Antibody variants against a plasmid-derived single-stranded DNA-binding protein

How can an antibody cover greasy side chains when charged ones sit right beside them? That was the problem posed by our target, a plasmid-derived single-stranded DNA-binding protein from Alphaproteobacteria. The site mixed hydrophobic residues, which generally favor burial, with acids and bases, which need water or a polar partner.

The target sequence: MRSVNRHTLLGHVGNIIPFENVLKVNIATNREWQADGERKSATDWVQVTILDKKQAEWIEEHVGQGDLVYVESRISNSSYERDGERVYATDVIAQLFNLVSKKVA

The starting antibody Fv: VH: QVQLVQSGAEVKKPGASVKVSCKASGYTGDLAFDHWVRQAPGQGLEWMGRILPYDGDTKYAPRLQDRVTMTRDTSTSTVYMELSSLRSEDTAVYYCARSLISAGEPMGYWGQGTTVTVSS VL: DVVMTQSPLSLPVTLGQPASISCKSSQSFKKKFSKHLYNWFQQRPGQSPRRLIYEASKRSSGVPDRFSGSGSGTDFTLKISRVEAEDVGVYYCMQTLGSLSTFGQGTRLEIK

Predicted structure:
């Protein structure tokens, strides 16, 4: 049986940050719940890393802030030492990145 | 500490090849670029190319692409740069440098350098 | 082929005075991303290079606040507000266009 490591998002693009020939795309998702008789909301930001070079080029050309995107990704942890302290990171690595709709002007 | 430790100095004759290693430690993850940069005596920095150890993808400077090969061994966290058909102008200090994709900081970690001398 | 042109190539400075180094790229990578592609490196005598500035203006860890970077498009500047003796060395700008990286020629900073 194959392992499953799958994370999915449907959310709106924040900023797009190039790093050499890969991209980091920050995506906002909203969640809502009830507490104390009141509707509460929060925005969760997830940074997705685009390693595929053709996909990165396409995103640079066609995807902008506010666009609605659907992403399937895998999650991988990493760590490194900086200034004597261990820094931990969670990488969300895109496998599918689809533009669902452009931001409405 | 993220550390890059390079193999020792080499003396070569024209027409030979050299293979320099760069062993990385202090990073547990797959998302890094490893660059090779050389510096001839009294000269500036020349970018040679880079490898993504995760999948072995490489890009080389056009001036060197027919003579340089970069490879990796993920089991030992080591990358290699091989330069063939050596000439006297290839005499330089060769550096590896690592960009951590997770940190968003390009070429933030550098090896100690490897001196390669090409002489007849 | 991207060419990075630094000015000046030699920069003698009196201790405590400001210093400024210019870097120009022969080609602009998409205007909205230009800052993300530009970096500054310092190489002190006998040492490996070290990154000072990334994303045009962000200081690397451990870099004093007397170092600052700025610029956009094809024109980028490194400034040192008050030069100290430890600042002697060669400074390089670097950019990445696609997967190719290019260094400037270097600027040698020396104390008068």
């Amino acid at each position: 049986m194959r392992s499953v490591n799958r994370h999915t998002l449907l959310g709106h693009v924040g900023n797009i940050i190039p790093f050499e020939n890969v991209l980091k795309v920050n995506i906002a998702t909203n969640r809502e719940w009830q507490a104390d008789g009141e509707r509460k909301s929060a925005t969760d930001w997830v940074q997705v890393t685009i390693l595929d070079k053709k996909q990165a080029e396409w995103i640079e050309e066609h995807v902008g802030q506010g666009d609605l995107v659907y992403v399937e990704s895998r999650i991988s942890n990493s760590s490194y030492e900086r200034d004597g302290e261990r820094v931990y990171a969670t990488d969300v690595i895109a496998q599918l990145f689809n533009l669902v709709s452009k931001k409405v002007a | 500490q993220v550390q890059l430790v390079q193999s020792g100095a080499e003396v070569k004759k024209p027409g030979a090849s050299v293979k320099v290693s760069c062993k990385a430690s202090g990073y547990t993850g797959d998302l890094a670029f490893d660059h090779w940069v050389r510096q001839a005596p009294g000269q500036g920095l020349e970018w040679m190319g880079r490898i993504l150890p995760y999948d072995g993808d490489t890009k080389y400077a056009p001036r060197l692409q027919d003579r340089v090969t970069m490879t990796r061994d993920t089991s030992t966290s080591t990358v290699y740069m091989e330069l063939s058909s050596l000439r006297s102008e290839d005499t330089a200090v060769y550096y590896c440098a690592r960009s951590l994709i997770s940190a968003g900081e390009p070429m933030g970690y550098w090896g100690q350098g490897t001196t390669v001398t090409v002489s007849s | 082929d991207v060419v990075m042109t630094q000015s000046p190539l030699s920069l003698p400075v009196t201790l405590g005075q400001p210093a400024s180094i210019s870097c120009k790229s022969s080609q602009s990578f998409k205007k909205k991303f230009s800052k993300h592609l530009y970096n500054w490196f310092q190489q002190r005598p006998g040492q490996s290079p070290r990154r000072l500035i990334y994303e045009a203006s962000k200081r690397s860890s451990g870099v004093p606040d007397r170092f600052s970077g700025s610029g956009s498009g094809t024109d980028f500047t490194l400034k040192i507000s008050r030069v100290e003796a430890e600042d002697v060395g060669v400074y390089y700008c670097m950019q990445t266009l696609g997967s190719l990286s290019t260094f400037g020629q270097g600027t040698r900073l020396e104390i008068k």

All structures and outcomes here were computed rather than measured, with each predicted complex scored at its interface. Antibody residues carry HC or LC for the heavy or light chain, and unprefixed residues belong to the target. Numbering runs sequentially along each chain. Each mutant was built on and compared with the reference, the best design up to that point.

1. We begin with HC G26E + HC I101D + HC S102G + LC F33Y. In that order, the original residues contacted the E81 backbone; F19 and K24; K24, S78 and D91; and I16 and P18. The mutant ranked about the same and was set aside. HC E26 formed a salt bridge with R86, perhaps offsetting the placement of HC D101 near E20 and the loss of the serine's side-chain hydrogen bonds.

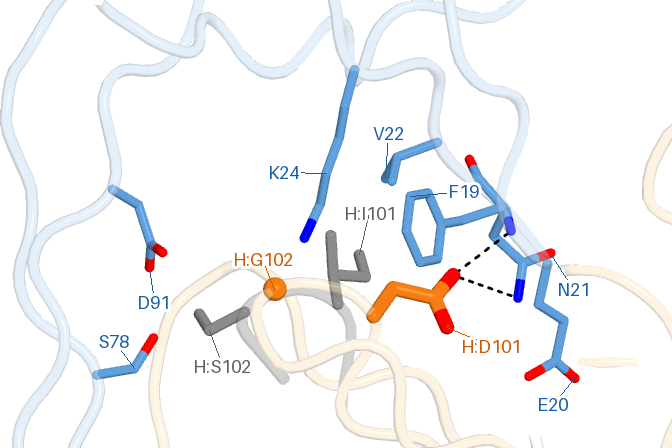
HC I101D + HC S102G, with old side chains gray, new ones orange, and target residues including F19, E20, S78 and D91 blue. The close-ups each come from a single predicted structure, whose polar contacts are dashed; some don't hold up in repeat predictions, and the text doesn't count them.

2. Next came HC H35Y + HC G104R + LC F29R + LC H36I. HC H35 had hydrogen-bonded to E20, HC G104 grazed F19 and K24, LC F29 lacked a steady partner, and LC H36 rested on I17 and P18. This mutant ranked worse. HC Y35 still bonded to E20 and HC R104 reached I17 and F19, but HC S99 lost its E20 bond and LC I36 only brushed P18. Either loss may have mattered.

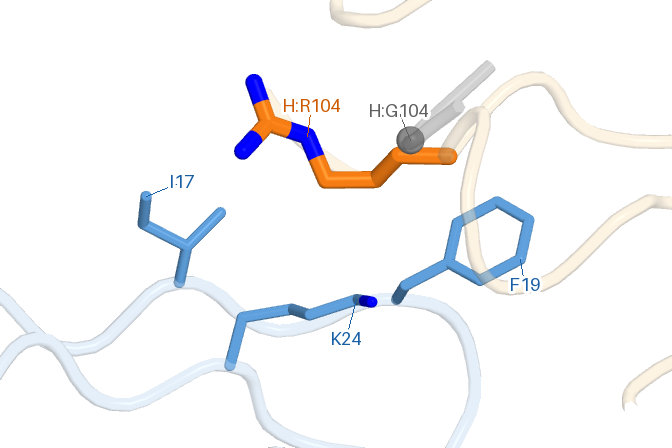
HC G104R beside target I17, F19 and K24.

3. LC F29Y added a hydroxyl to a CDR-L1 ring that had no lasting target contact. The ranking hardly moved, so the reference stood. The tyrosine lay against E60 and hydrogen-bonded to it, while the salt bridge from HC D57 to K53 disappeared, possibly an even trade.

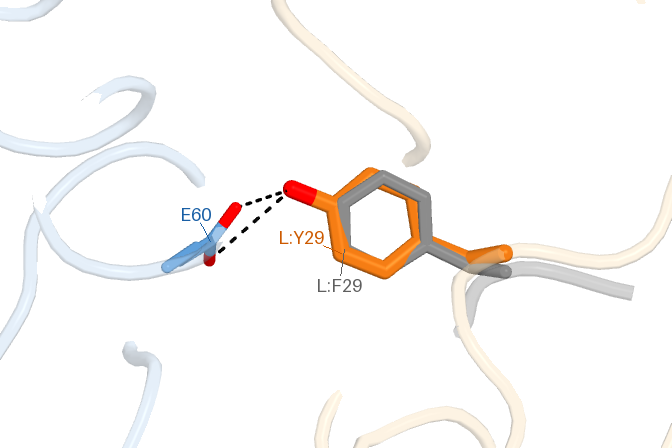
LC F29Y with target E60.

4. LC F33L + LC E55A replaced a ring lying on I16 and P18 and a CDR-L2 acid without a regular partner. By the score it was about level with the reference, which stayed. Leucine kept both contacts, suggesting that this patch did not require an aromatic ring.

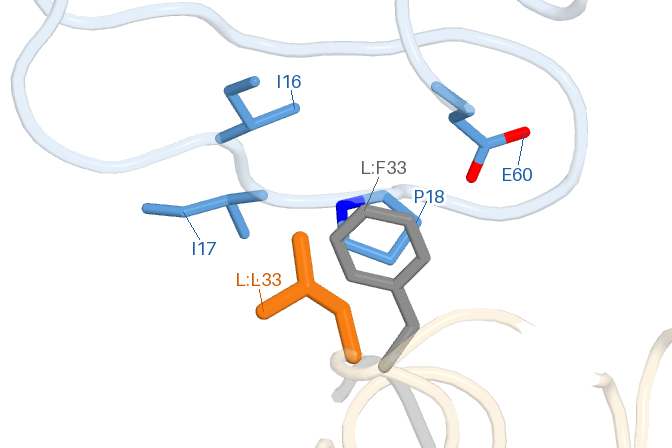
LC F33L near target I16, I17, P18 and E60.

5. In HC Y54E + LC F33Y, the outgoing CDR-H2 tyrosine had touched L51 and hydrogen-bonded to R74, and the phenylalanine had covered I16 and P18. The pair ranked much the same and was not kept. A salt bridge from HC E54 to R74 plausibly made up for lost packing, and LC Y33 preserved the old contacts.

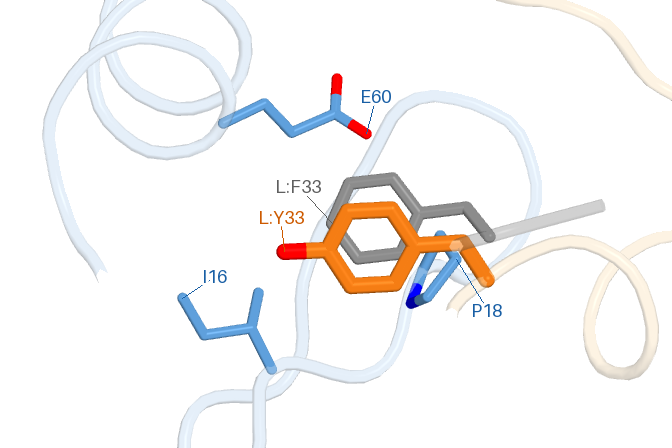
LC F33Y alongside target I16, P18 and E60.

6. HC Y27Q + HC S99M + LC F33Y + LC S61R altered residues that had met, respectively, S78 and Y80; F19 and E20; I16 and P18; and D83. The result was inferior by the score. HC Q27 retained only Y80, HC M99 lost the E20 hydrogen bond, and LC R61 paired with D83 but approached the positive R82. Any of these could have contributed.

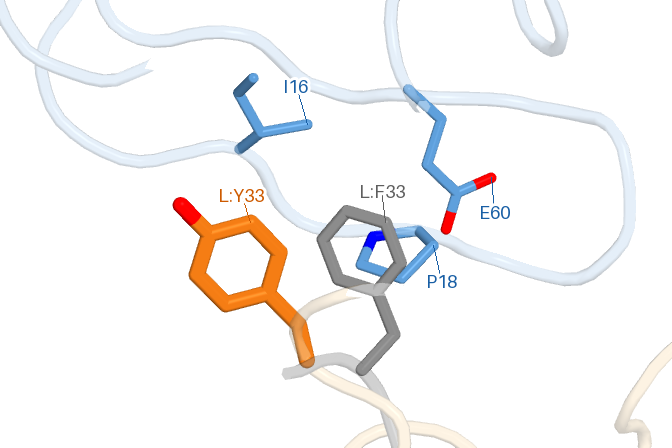
Target I16, P18 and E60 around LC F33Y.

7. HC A103F + LC H36Y enlarged a CDR-H3 alanine touching Y80 and a CDR-L1 histidine touching I17 and P18. It ranked better and became the reference. The phenylalanine spread over S78, S79, Y80, V87, Y88 and A89, while the tyrosine kept the histidine's partners. Fuller packing at either position may have helped, but the mutations were not tested separately.

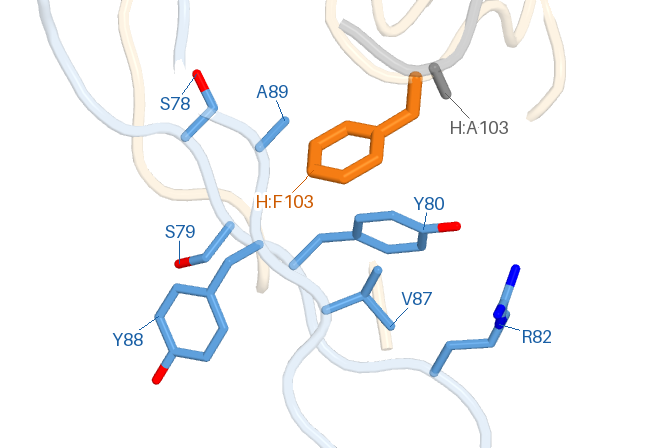
HC A103F with target residues including S78, Y80, V87 and A89.

8. HC T28L + HC Y54Q changed a threonine whose backbone paired with that of S79 and a tyrosine bonded to R74. With the ranking essentially unchanged, the reference remained. Both hydrogen bonds survived, presumably because a backbone bond asks little of the side chain and glutamine can also accept a bond from arginine.

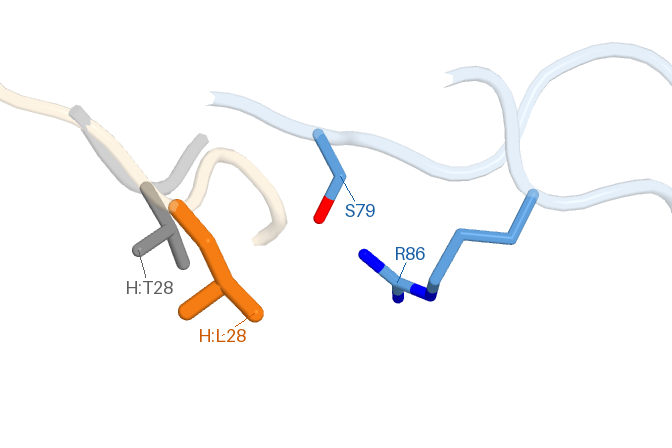
HC T28L near target S79 and R86.

9. LC S99D put an acid in CDR-L3, where serine had leaned on N21. It ranked about equally and was not adopted. The aspartate lost that contact and sat near the like-charged E57, so the contacts did not explain why it was tolerated.

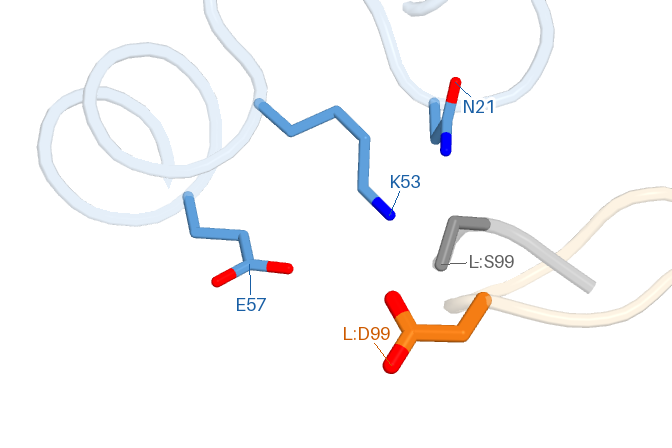
LC S99D with target N21, K53 and E57.

10. HC F103A + HC G108A + LC Y36H + LC L37F reversed mutant 7, whose rings lay around Y80 and on I17 and P18, and also changed a glycine without steady contacts and a leucine on P18. It ranked worse. HC A103 reached only Y80 and LC H36 scarcely met its partners, though LC F37 still touched P18. Reduced packing was a likely cause, with no single mutation isolated.

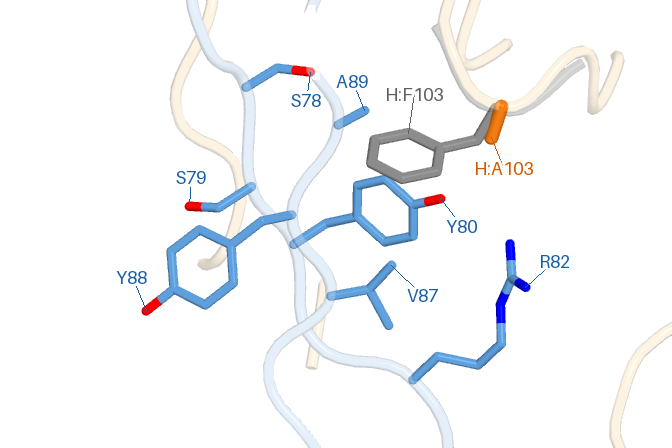
HC F103A opposite target residues including S78, Y80, V87 and A89.

11. Now consider HC Y27T + LC T96R. The tyrosine had covered S78 and Y80 and hydrogen-bonded to S78, while the threonine had touched E20. By the score, this mutant was inferior. LC R96 gained a bond to the E20 backbone and a salt bridge with E60, but HC T27 held only Y80. The new polar contacts may not have repaid the loss of the ring.

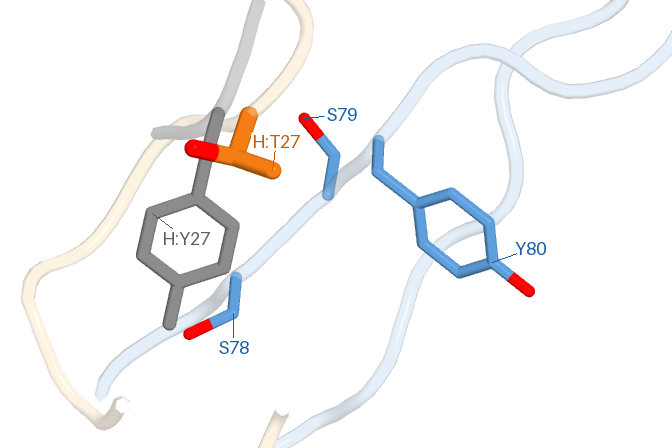
HC Y27T beside target S78, S79 and Y80.

12. HC L31E introduced a charge into CDR-H1, where leucine had nestled among T49, L51, D91 and I93. The mutant ranked worse. Glutamate hydrogen-bonded to T49, but it lost L51 and brought its carboxylate close to D91. Repulsion between the two acids was the likeliest explanation.

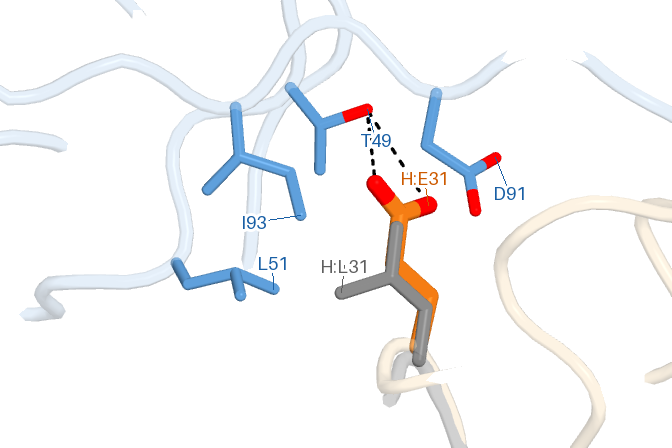
HC L31E among target T49, L51, D91 and I93.

13. HC H35R + LC K30H replaced the histidine bonded to E20 and a lysine that, in this reference, only skimmed E60 and E61. The pair proved inferior by the score. Arginine formed a salt bridge with E20, and LC H30 had no stable contact. As in mutant 2, a larger residue at HC 35 may have fitted poorly, though neither mutant tested that alone.

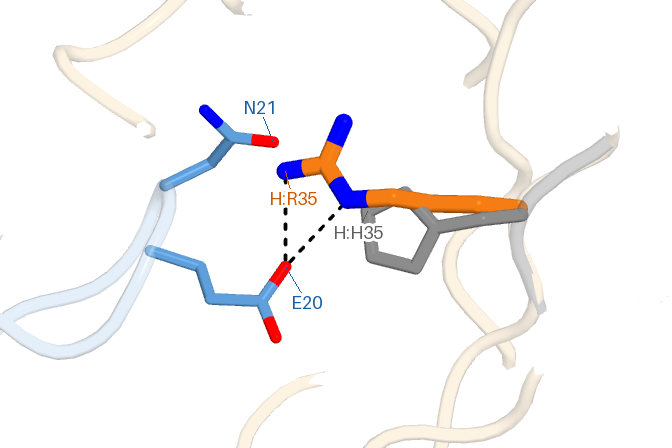
HC H35R with target E20 and N21.

14. HC F33I exchanged a CDR-H1 ring lying against E20 and V22 for a smaller, branched side chain. It was superior by the score and was carried forward. Isoleucine kept E20, while HC I101 picked up V22 and HC Y54 reached L51, although polar links to R74 were lost. Less bulk may have let the neighboring loops settle against the target.

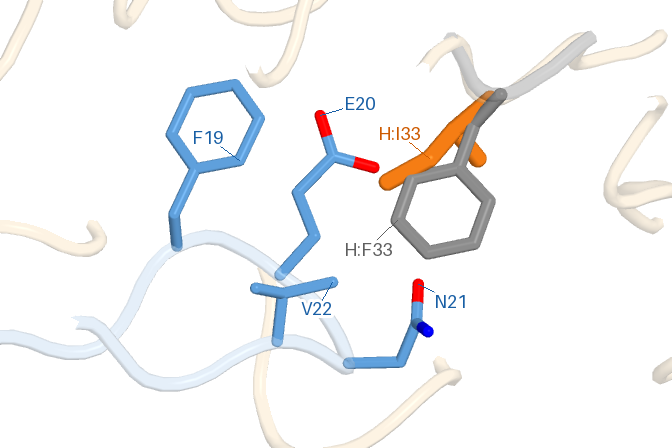
HC F33I near target F19, E20, N21 and V22.

15. Then came HC L52S + HC P53L + HC F103A + LC F29Y. HC L52 had grazed N21, HC F103 had covered the patch around Y80, and the other two had lacked consistent contacts. The combination ranked better and became the reference. LC Y29 bonded to E60 and HC Y54 to N21, while HC A103 kept only Y80. Since LC F29Y alone had been neutral earlier, a reshaped CDR-H2 may have contributed, but the credit could not be assigned.

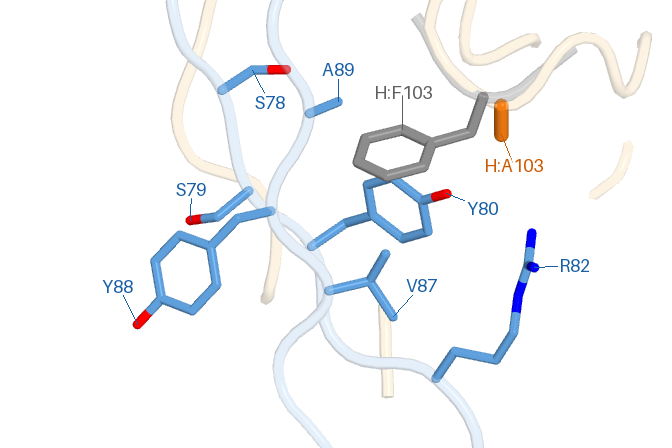
HC F103A with target residues including S79, Y80 and Y88.

16. LC F33I removed a ring that by then touched I16, P18 and E60. The score was comparable, and the reference held. Isoleucine contacted only P18, and LC K30 lost its salt bridge with E61. Gains elsewhere, including a bond from HC Y54 to the L51 backbone, perhaps compensated.

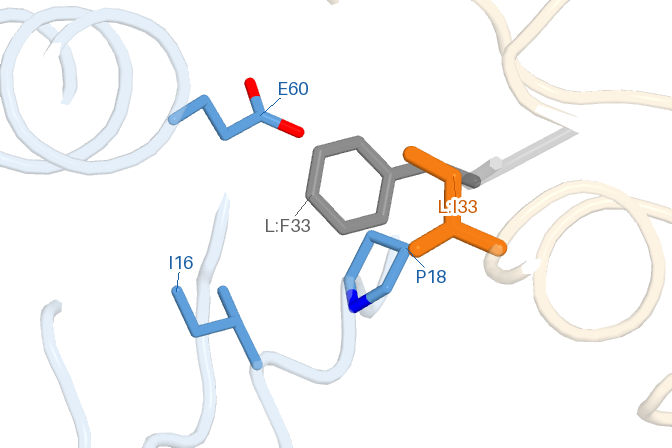
LC F33I beside target I16, P18 and E60.

17. In HC Y54V + HC P106N, the tyrosine had bonded to N21 and touched L51, and the CDR-H3 proline had rested on F19 and E20. This mutant ranked worse. Valine kept L51 but lost N21, while asparagine kept both partners and added a bond to E20. Losing the N21 bond or proline's rigidity may have outweighed that gain.

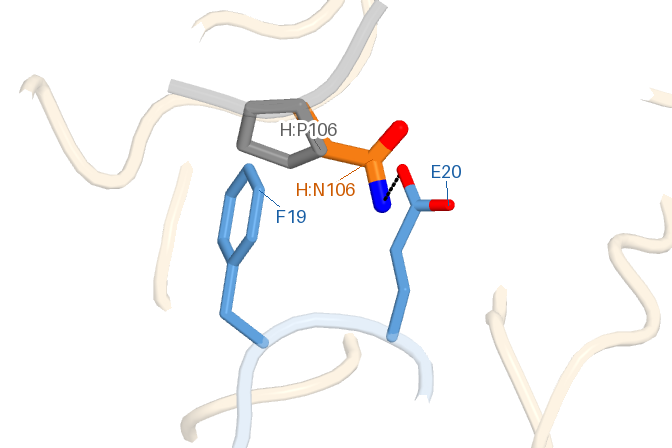
HC P106N with target F19 and E20.

18. HC T28Q + HC L31K changed the backbone partner of S79 and the leucine against L51, D91 and I93. It ranked on a par with the reference and was not kept. The backbone bond persisted, and lysine preserved leucine's contacts while bonding to S76. Its long hydrocarbon stem probably stood in for leucine, without the repulsion that glutamate faced at D91.

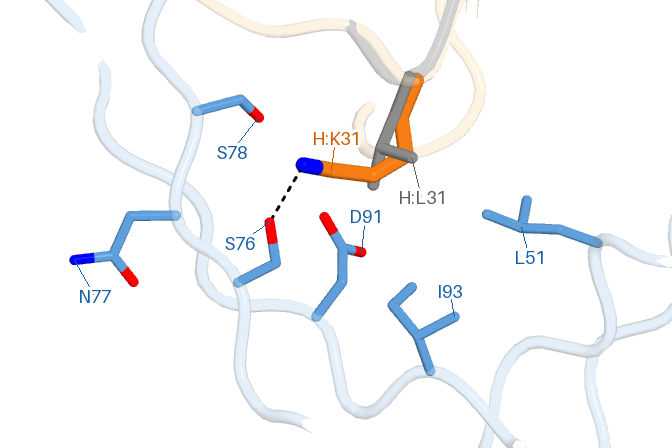
HC L31K among target residues including L51, S76, D91 and I93.

The best design overall was mutant 15, which ranked far better than the start and had a confidently predicted interface. It carried HC F33I + HC L52S + HC P53L + LC F29Y + LC H36Y, with HC 103 back at alanine.

Its sequence: VH: QVQLVQSGAEVKKPGASVKVSCKASGYTGDLAIDHWVRQAPGQGLEWMGRISLYDGDTKYAPRLQDRVTMTRDTSTSTVYMELSSLRSEDTAVYYCARSLISAGEPMGYWGQGTTVTVSS VL: DVVMTQSPLSLPVTLGQPASISCKSSQSYKKKFSKYLYNWFQQRPGQSPRRLIYEASKRSSGVPDRFSGSGSGTDFTLKISRVEAEDVGVYYCMQTLGSLSTFGQGTRLEIK

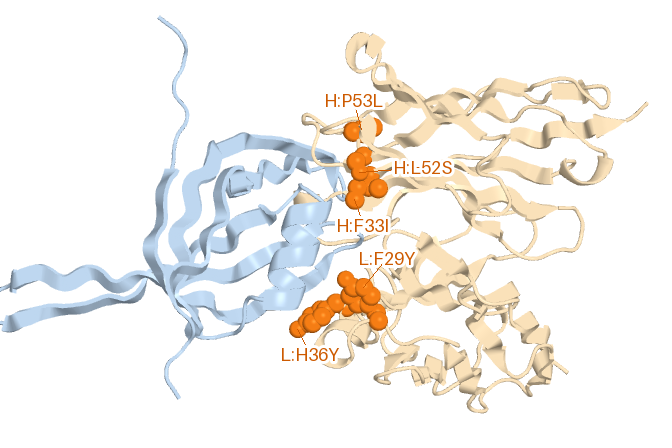
The whole final complex, with the target pale blue, the antibody pale orange, and side chains that differ from the start as orange spheres.

So what did this target want? Around F19, E20 and V22, the predictions favored packing from HC I33, HC I101 and HC P106, with HC H35 and HC S99 as compact hydrogen-bond partners for E20. Isoleucine over phenylalanine at HC 33 was the only improvement traced to a single mutation.

Along S78 to E81, they favored an aromatic HC Y27 and backbone pairing at HC 28, where the side chain could vary. A large ring at HC 103 was not essential. HC 31 suited a side chain with hydrocarbon length and no negative charge. On the light chain, the favored design covered I16, I17 and P18 with LC F33, LC Y36 and LC L37, tolerated other hydrophobic residues at LC 33, and met E60 and E61 with LC Y29 and LC K30.

The predictions argued most directly against an acid at HC 31, beside D91. Less certainly, because those mutations came in groups, they disfavored enlarging HC 35, shrinking HC 27, or replacing HC S99 or HC P106. An added salt bridge was no guarantee of stronger predicted binding.